Engineer: The target is a TetR family transcriptional regulator from Mycobacteriales: MSTARRTRKSAEQRRDELLRCAVRVSVTDGLAAITLRRVATDLGVTPGLVSHYFSTAEQLVAGTFTSAAESDLERLLDRAESARPGAATVALIDAVLDDEARQGSALWLDAWSLGRWNAPLRAELTRLDAEWKRRVAELVAADAQAGTVRITDDAVSTATRLMTMLDGLSVQVVTRAASQADVRSIAHSYAQLELGL

The starting nanobody is: QVQLVESGGGLVQVGGSLRLSCVVSGSVFSGNLMGWYRQAPGKRREMVADINLFEFTSYAGSVKGRFTISRDNAKKTSYLQMNNVKPEDTGVYYCRLKSKSGYWGQGTQVTVSS

Modelled complex:
């Protein structure tokens, strides 16, 4: 960097401002609405400032998704890991379907749609799905070891089926095809069958 | 090394208000989940509230509507505004920072007097 280079703290603050703005755009208008120009306009800065941190709209969209999704996944896992020993998997299911998780569900819905065309976003979706599956499988395995759930094959396969069920139910809540109460009932019925409850 | 320092605890009357602060120091990157947990004597530590980088919040049912979590990313600080406090809010309040690693503060005592 030149002698006029920004300090690490200042660059971090600006990057955070850009991401917060992009998340607000996503919440208001969907993930697809994020552009370098929109973020620049909303913050009152030049598009060049935005492009310094994110070269393309596709990269800004992918970065926005990744940052928000990682934070939401950690929140969900923290809820599950804080549950009673042996109750982590059920606690995760409840946390995913909680009203407070709705923003995250909407974010993932947008990302699945855009990931068909946005290669940087698709790469992040693939990476986060693998990480999420691994972490959920760890919860399932721990509960099975504790004797509070009974699985028919392996923890990874079980986790994959649970994640798929929750994804589908979350879409129904976000699109208002089903109420929160209805999807919780479905999820608990499914979990009873899947986990031998 | 990451350090979390809570402040703002103390004695508060039932129905009163108190504001807790947690300052994070060290080489911790933004984008983390910041939160507050509490523990009454002889009880498990329980989640109270958390907030992500984007200021999306989550609350325990027992405090929803009474407590508000916020953060100032420039100061690496989270705040817990406790309003309309009840005797069951008494306990040690711990700041938590979670990213790939989890960190805890040493705790600050809140005592609600009837």
């Amino acid at each position: 960097m030149s002698t006029a280079r920004r300090t690490r703290k200042s660059a971090e603050q600006r990057r955070d401002e850009l991401l917060r703005c992009a998340v607000r755009v996503s919440v208001t208008d969907g993930l697809a609405a994020i552009t370098l120009r929109r973020v620049a306009t909303d913050l009152g800065v030049t598009p060049g400032l935005v492009s310094h941190y994110f070269s393309t709209a596709e990269q800004l969209v992918a970065g926005t998704f990744t940052s928000a999704a990682e934070s939401d996944l950690e929140r969900l896992l923290d809820r599950a890991e804080s549950a009673r020993p042996g109750a982590a998997t059920v606690a995760l299911i409840d946390a995913v379907l909680d009203d407070e998780a709705r923003q995250g569900s909407a974010l993932w819905l947008d990302a699945w749609s855009l990931g068909r065309w946005n290669a940087p976003l698709r790469a992040e979706l693939t990476r986060l799905d693998a990480e999420w599956k691994r972490r959920v499988a760890e919860l399932v395995a721990a509960d099975a070891q504790a004797g509070t759930v009974r699985i028919t094959d392996d923890a990874v396969s079980t986790a994959t089926r649970l994640m798929t069920m929750l994804d589908g139910l979350s879409v129904q809540v976000v699109t208002r095809a089903a109420s929160q109460a209805d999807v919780r009932s479905i999820a608990h019925s499914y979990a009873q069958l899947e986990l031998g409850l | 090394q990451v350090q979390l320092v809570e402040s703002g605890g103390g004695l508060v009357q039932v129905g009163g208000s108190l504001r807790l602060s947690c300052v994070v120091s060290g080489s911790v990157f933004s984008g983390n989940l910041m939160g507050w947990y509490r523990q009454a004597p002889g009880k498990r530590r329980e989640m109270v509230a958390d907030i992500n980088l984007f200021e999306f919040t989550s609350y325990a049912g027992s405090v929803k509507g009474r407590f508000t979590i916020s953060r100032d990313n420039a100061k690496k600080t989270s705040y817990l505004q406790m309003n309309n406090v009840k005797p069951e809010d008494t306990g040690v309040y711990y700041c938590r920072l979670k990213s790939k690693s989890g960190y805890w503060g040493q705790g600050t005592q809140v005592t609600v007097s009837s």

Analyst: The structures and binding effects here may be plausible, but all are computed, not measured.

Engineer: Numbering each chain sequentially, what does Phe54Ile + Ser58Thr + Tyr59Phe do in the binder's CDR2?

Analyst: Phe54 rests against target Arg20, Val23, Ser67 and Ala68. Ser58 hydrogen-bonds to target Arg79 and Glu100, and Tyr59's backbone to Glu100. Predicted binding is weaker. Ile54 reaches only target Val23 and Arg24, and those hydrogen bonds disappear; either loss could matter.

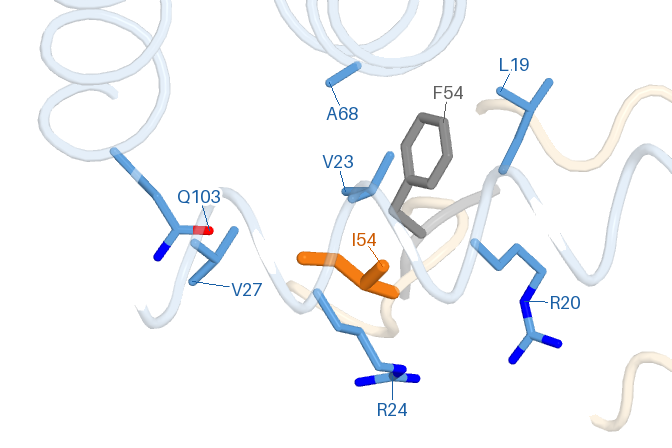
Phe54Ile near target Arg20, Val23 and Arg24, with the old side chain gray, the new orange and target residues blue. The close-ups each come from a single predicted structure, whose polar contacts are dashed; the discussion ignores those that don't recur across predictions.

Engineer: Back on the starting sequence, what about Phe29Ser + Ser30Arg + Glu55Gly?

Analyst: Ser30, in CDR1, grazes target Glu12; the others have no steady partner. Predicted affinity is much lower, and no reliable binding arrangement emerges. The sparse original contacts don't explain this.

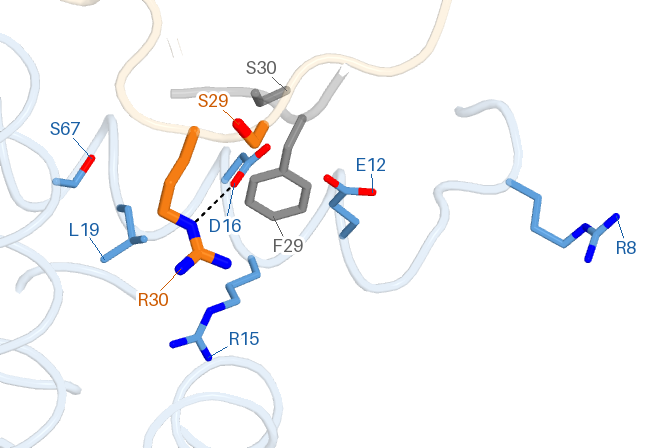
Ser30Arg and Phe29Ser near target Glu12, Arg15 and Asp16.

Engineer: And Phe54Asp + Glu55Ile + Phe56Lys?

Analyst: Beside Phe54's patch, Phe56 covers target Val23 and Val27, its backbone bonding to Arg75; Glu55 is unengaged. This step is predicted to destabilize the complex greatly, leaving the binder's placement uncertain. Charged side chains probably suit those valines poorly.

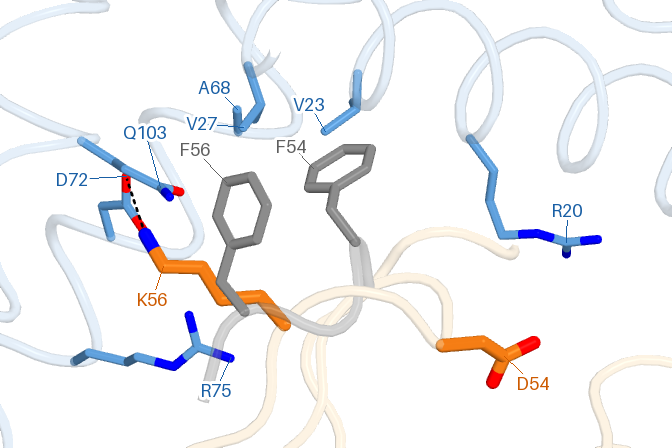
Phe56Lys and Phe54Asp near target Arg20, Val23 and Val27.

Engineer: How does Phe29Trp + Ser30Trp + Lys98Glu fare?

Analyst: Phe29 and Ser30 make little contact, while CDR3's Lys98 forms salt bridges with target Glu74 and Glu81. Predicted binding is far weaker, with no dependable pose. Glu98 might repel those acids, though the bulky tryptophans could contribute.

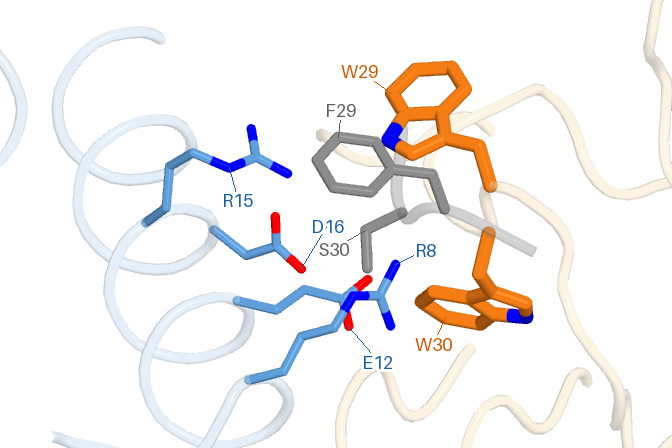
Phe29Trp and Ser30Trp, overlaid on the earlier pose, near target Glu12 and Arg15.

Engineer: What happens with Phe29Gln + Asp50Tyr + Asn52Ser?

Analyst: Phe29 is unengaged; in CDR2, Asp50 pairs with target Arg75 and Arg79, and Asn52 brushes target Ser71 and Arg75. Predicted affinity is lower. Tyr50 lies against target Arg75 and hydrogen-bonds to Asp78, probably a poor exchange for two salt bridges.

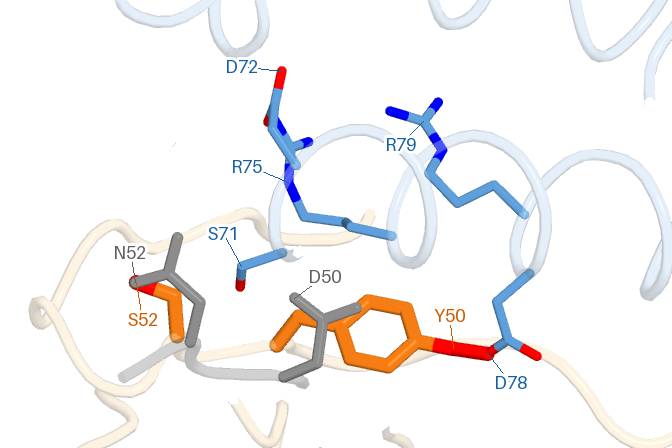
Asp50Tyr and Asn52Ser near target Arg75, Asp78 and Arg79.

Engineer: What about Asn32Leu + Leu53Gln + Lys98Arg?

Analyst: Asn32 lacks a steady partner, Leu53 skims target Arg20 and Ser71, and Lys98 bridges the two glutamates. Predicted binding is much stronger, making this the parent sequence for subsequent mutations. Arg98 keeps both bridges and adds packing against target Leu77 and Asp78, Gln53 hydrogen-bonds to target Ser71, and Leu32 stays unengaged. Arginine's broad charged group plausibly suits this acidic patch, but its contribution isn't isolated.

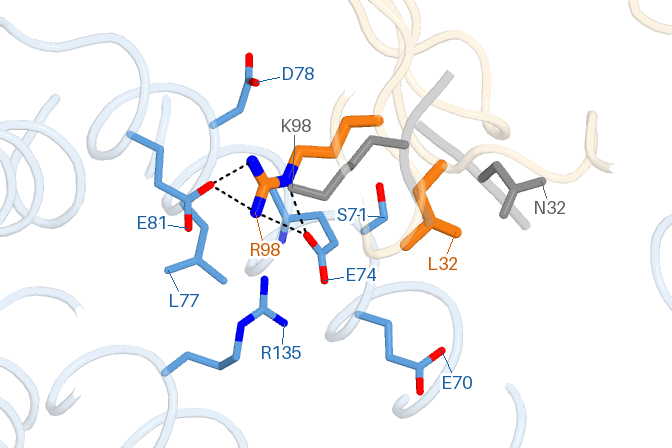
Lys98Arg and Asn32Leu near target Glu74, Leu77, Asp78 and Glu81.

Engineer: From that parent, what does Phe56Asn + Arg96Ser + Ser99Lys do?

Analyst: Phe56 covers the target valines; in CDR3, Arg96 pairs with target Asp78 and Ser99 grazes target Glu74. The step is predicted to destabilize the complex. Asn56 adds a hydrogen bond to target Arg75 but leaves the valines, and neither Ser96 nor Lys99 holds a contact. The lost packing and salt bridge probably outweigh that bond.

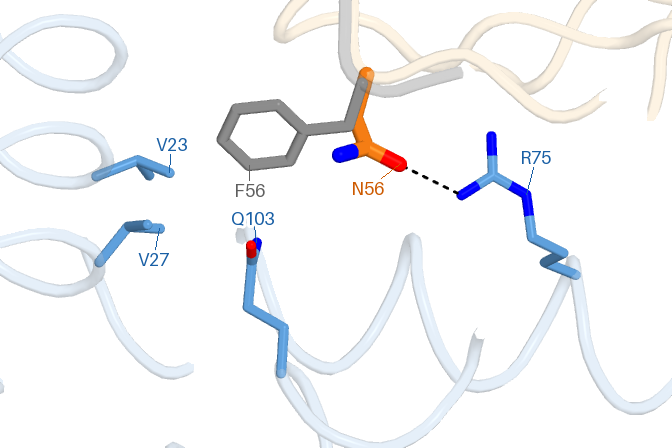
Phe56Asn near target Val23, Val27 and Arg75.

Engineer: And Asn52Ser + Thr57Pro + Arg98Phe?

Analyst: Asn52 now hydrogen-bonds to target Ser71, Thr57 brushes target Arg75, and Arg98 engages the acidic patch. Predicted affinity is far lower. Ser52 loses its bond, Pro57 makes only glancing contacts, and Phe98 retains just packing against target Asp78. Losing the salt bridges is a likely contributor.

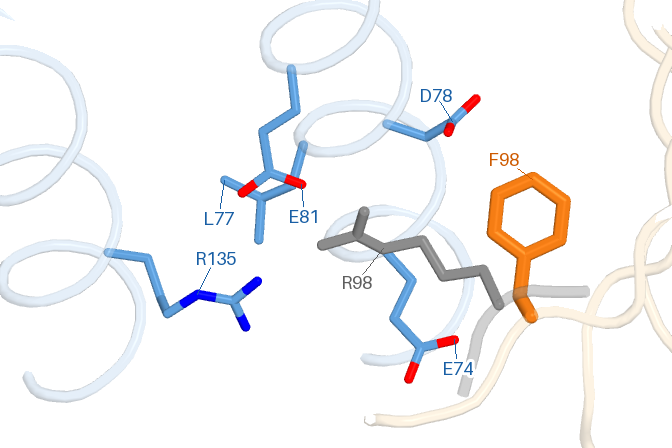
Arg98Phe near target Glu74, Asp78 and Glu81.

Engineer: What comes of Arg96Ala + Arg98Phe + Lys100His?

Analyst: Both arginines pair with target acids, while Lys100 lightly meets target Glu74, Glu131 and Arg135. Predicted binding is much weaker, with no trustworthy placement. Stripping positive charge from CDR3 probably spoils its match to the acidic helix.

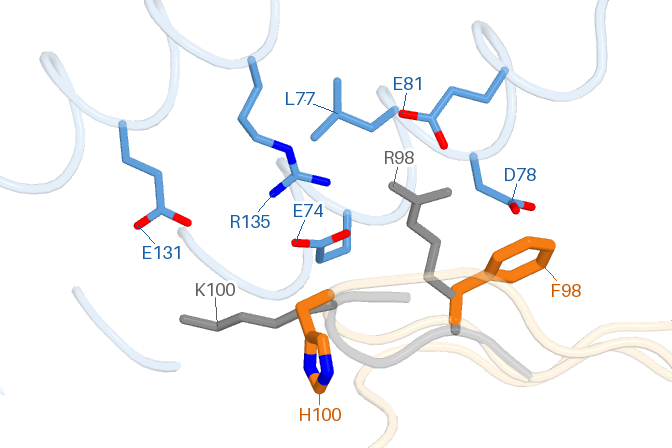
Arg98Phe and Lys100His, overlaid on the earlier pose, near target Glu74, Glu81 and Glu131.

Engineer: What about Ser101Gly alone?

Analyst: Ser101, in CDR3, has no lasting target contact. Predicted affinity is higher, and this becomes the parent sequence. Gly101 has no partner either; framework Tyr37 gains packing against target Asp78, while Asn52 loses its bond to target Ser71. Glycine may let the loop settle differently, but the contacts offer no clear explanation.

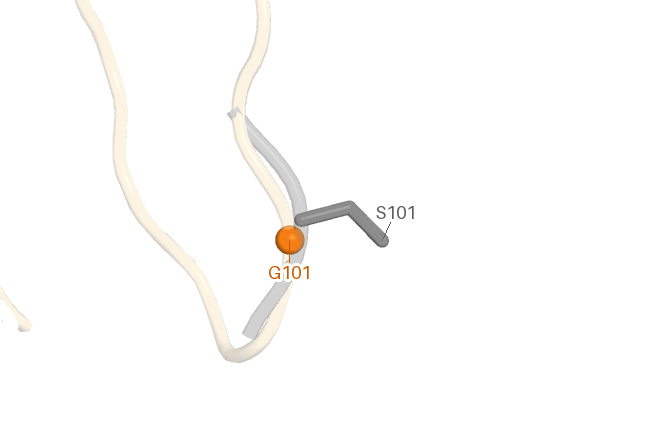
Ser101Gly, with no target residue close enough to draw.

Engineer: How does Asp50Lys + Phe54His + Arg98Gly compare?

Analyst: Asp50 pairs with the target arginines, Phe54 sits by target Val23, and Arg98 now bridges target Glu74, Asp78 and Glu81. The mutations are predicted to destabilize the complex severely, and no convincing pose remains. Charge reversal, a more polar ring and lost salt bridges could each contribute.

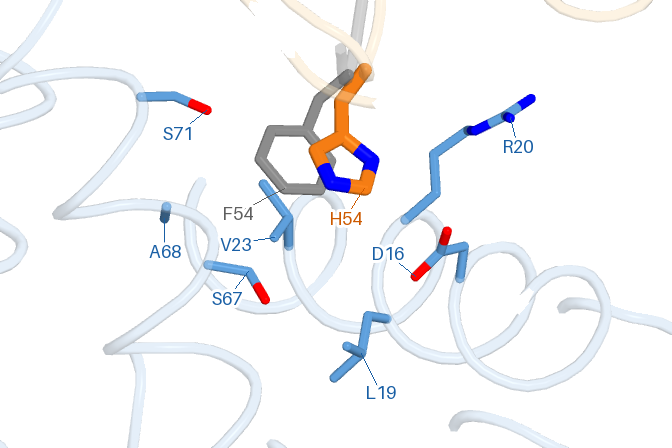
Phe54His, overlaid on the earlier pose, near target Arg20, Val23 and Ser67.

Engineer: And Ile51Arg + Ser58Thr + Arg98His?

Analyst: Ile51 grazes target Arg75, Ser58 bonds to target Arg79 and Glu100, and Arg98 holds the acidic patch. Predicted binding is far weaker. The binder shifts, Arg51 finds no partner, and Thr58 merely rests against target Glu100. His98 hydrogen-bonds to target Asp78 but, being shorter and mostly neutral, probably cannot replace arginine's salt bridges.

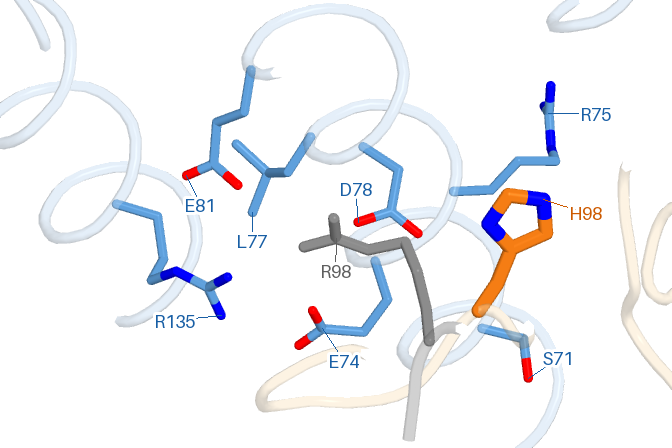
Arg98His near target Glu74, Arg75, Asp78 and Glu81.

Engineer: What does Leu33Arg + Phe56Gln + Lys100Arg do?

Analyst: CDR1's Leu33 lies against target Arg75 and Asp78, Phe56 covers the valines, and Lys100 skims target Glu70 and Glu74. Predicted affinity is much lower, with the arrangement unresolved. Arg33 might repel target Arg75, and glutamine may cover the valines poorly.

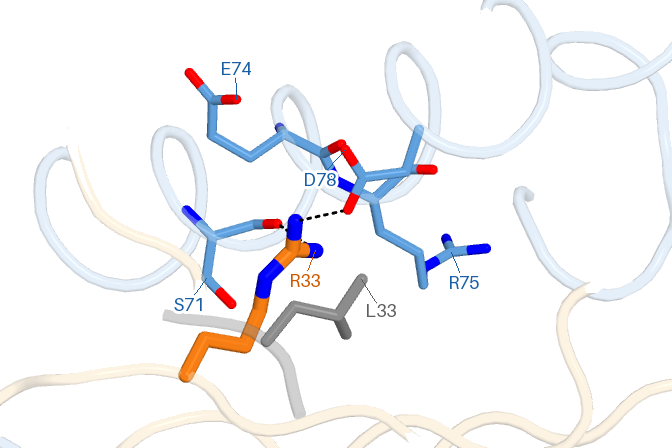
Leu33Arg near target Glu74, Arg75 and Asp78.

Engineer: How about Asp50Asn + Phe54Leu + Phe56Val?

Analyst: Asp50 bridges target Arg75 and Arg79, and both rings pack around target Val23. This step is predicted to destabilize the complex substantially. Asn50 trades its bridges for a hydrogen bond to target Asp78, Leu54 keeps only target Val23, and Val56 meets only target Arg75. Lost charge and reduced coverage probably both matter.

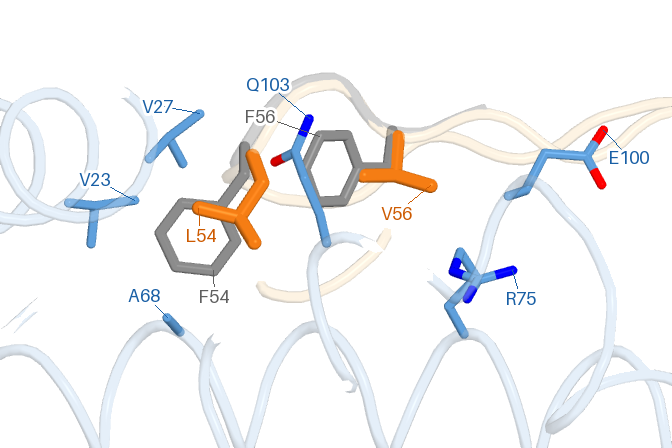
Phe54Leu and Phe56Val, with the old binder overlaid on the new pose, near target Val23, Val27 and Arg75.

Engineer: And Leu33Tyr + Gln53Asn + Ser58Asn?

Analyst: Leu33 contacts target Arg75 and Asp78, Gln53 bonds to target Ser71, and Ser58 to target Arg79 and Glu100. Predicted binding is much weaker. Tyr33 gains a hydrogen bond to target Asp78, but neither asparagine keeps its predecessor's bonds, and Asp50 loses its bridge to target Arg75. Those polar losses likely dominate.

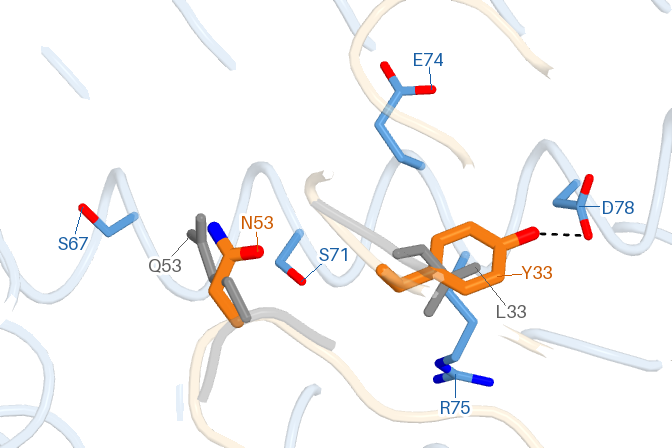
Leu33Tyr and Gln53Asn near target Ser71, Arg75 and Asp78.

Engineer: What does Thr57Pro do by itself?

Analyst: Thr57 only brushes target Arg75. Predicted affinity is lower. Pro57 grazes target Arg75 and Glu100, and the mixed gains and losses elsewhere give no clear cause. Proline may constrain the CDR2 backbone unfavorably.

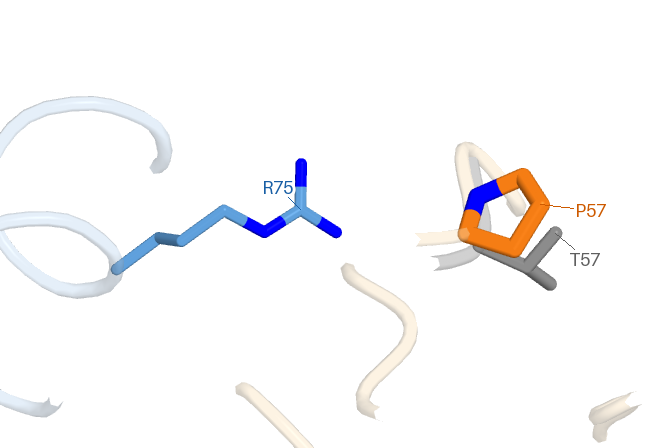
Thr57Pro near target Arg75.

Engineer: What about Ser30Lys + Asn52Gln + Phe56Tyr?

Analyst: Ser30 is unengaged, Asn52 rests against target Ser71, and Phe56 covers the valines. The step is predicted to stabilize the complex and is kept. Lys30 pairs with target Glu70, while Gln52 hydrogen-bonds to target Asp72 and the Ser71 backbone. Tyr56 meets target Val27 and Gln103, keeping its backbone bond to Arg75. Gln53 loses its hydrogen bond, but the new contacts together plausibly outweigh that.

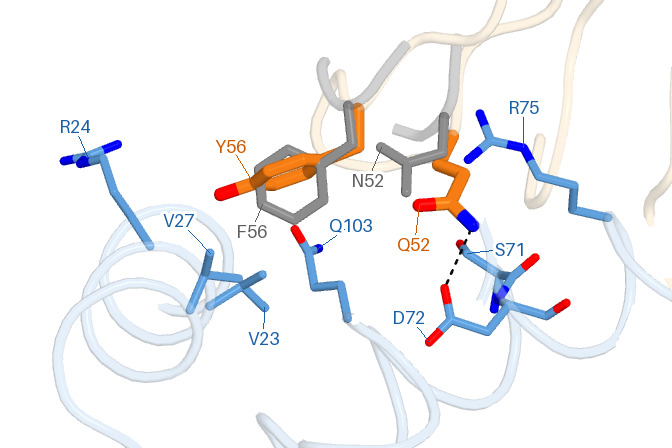
Phe56Tyr and Asn52Gln near target Val27, Ser71, Asp72 and Gln103.

Engineer: Which design comes out best overall?

Analyst: The one carrying Ser30Lys + Asn32Leu + Asn52Gln + Leu53Gln + Phe56Tyr + Lys98Arg + Ser101Gly, whose predicted binding is much stronger than at the start: QVQLVESGGGLVQVGGSLRLSCVVSGSVFKGLLMGWYRQAPGKRREMVADIQQFEYTSYAGSVKGRFTISRDNAKKTSYLQMNNVKPEDTGVYYCRLRSKGGYWGQGTQVTVSS

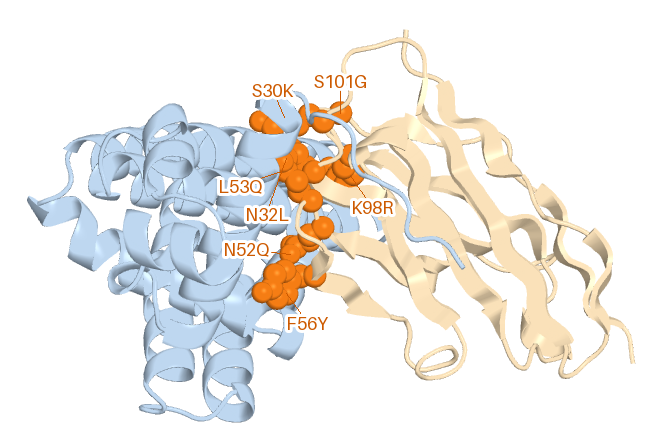
The final complex, with the target pale blue, the binder pale orange and side chains differing from the start as orange spheres.

Engineer: What does this target want from a binder?

Analyst: The predictions favor matching the charges along one target helix: binder Arg96 and Arg98 against its Glu74, Asp78 and Glu81, binder Asp50 against its Arg75 and Arg79, and possibly Lys30 against its Glu70. They favor aromatic rings at binder positions 54 and 56, over target Val23 and Val27, and leucine at 33. Binder Tyr37, Gln52 and Ser58 supply hydrogen bonds, and Gly101 appears to help indirectly.

They disfavor proline at 57, and combinations that remove those charges, replace the rings with smaller or charged side chains, or enlarge Leu33 or Ser58. Only the mutations at 57 and 101 are isolated, so the other preferences are inferred from grouped changes.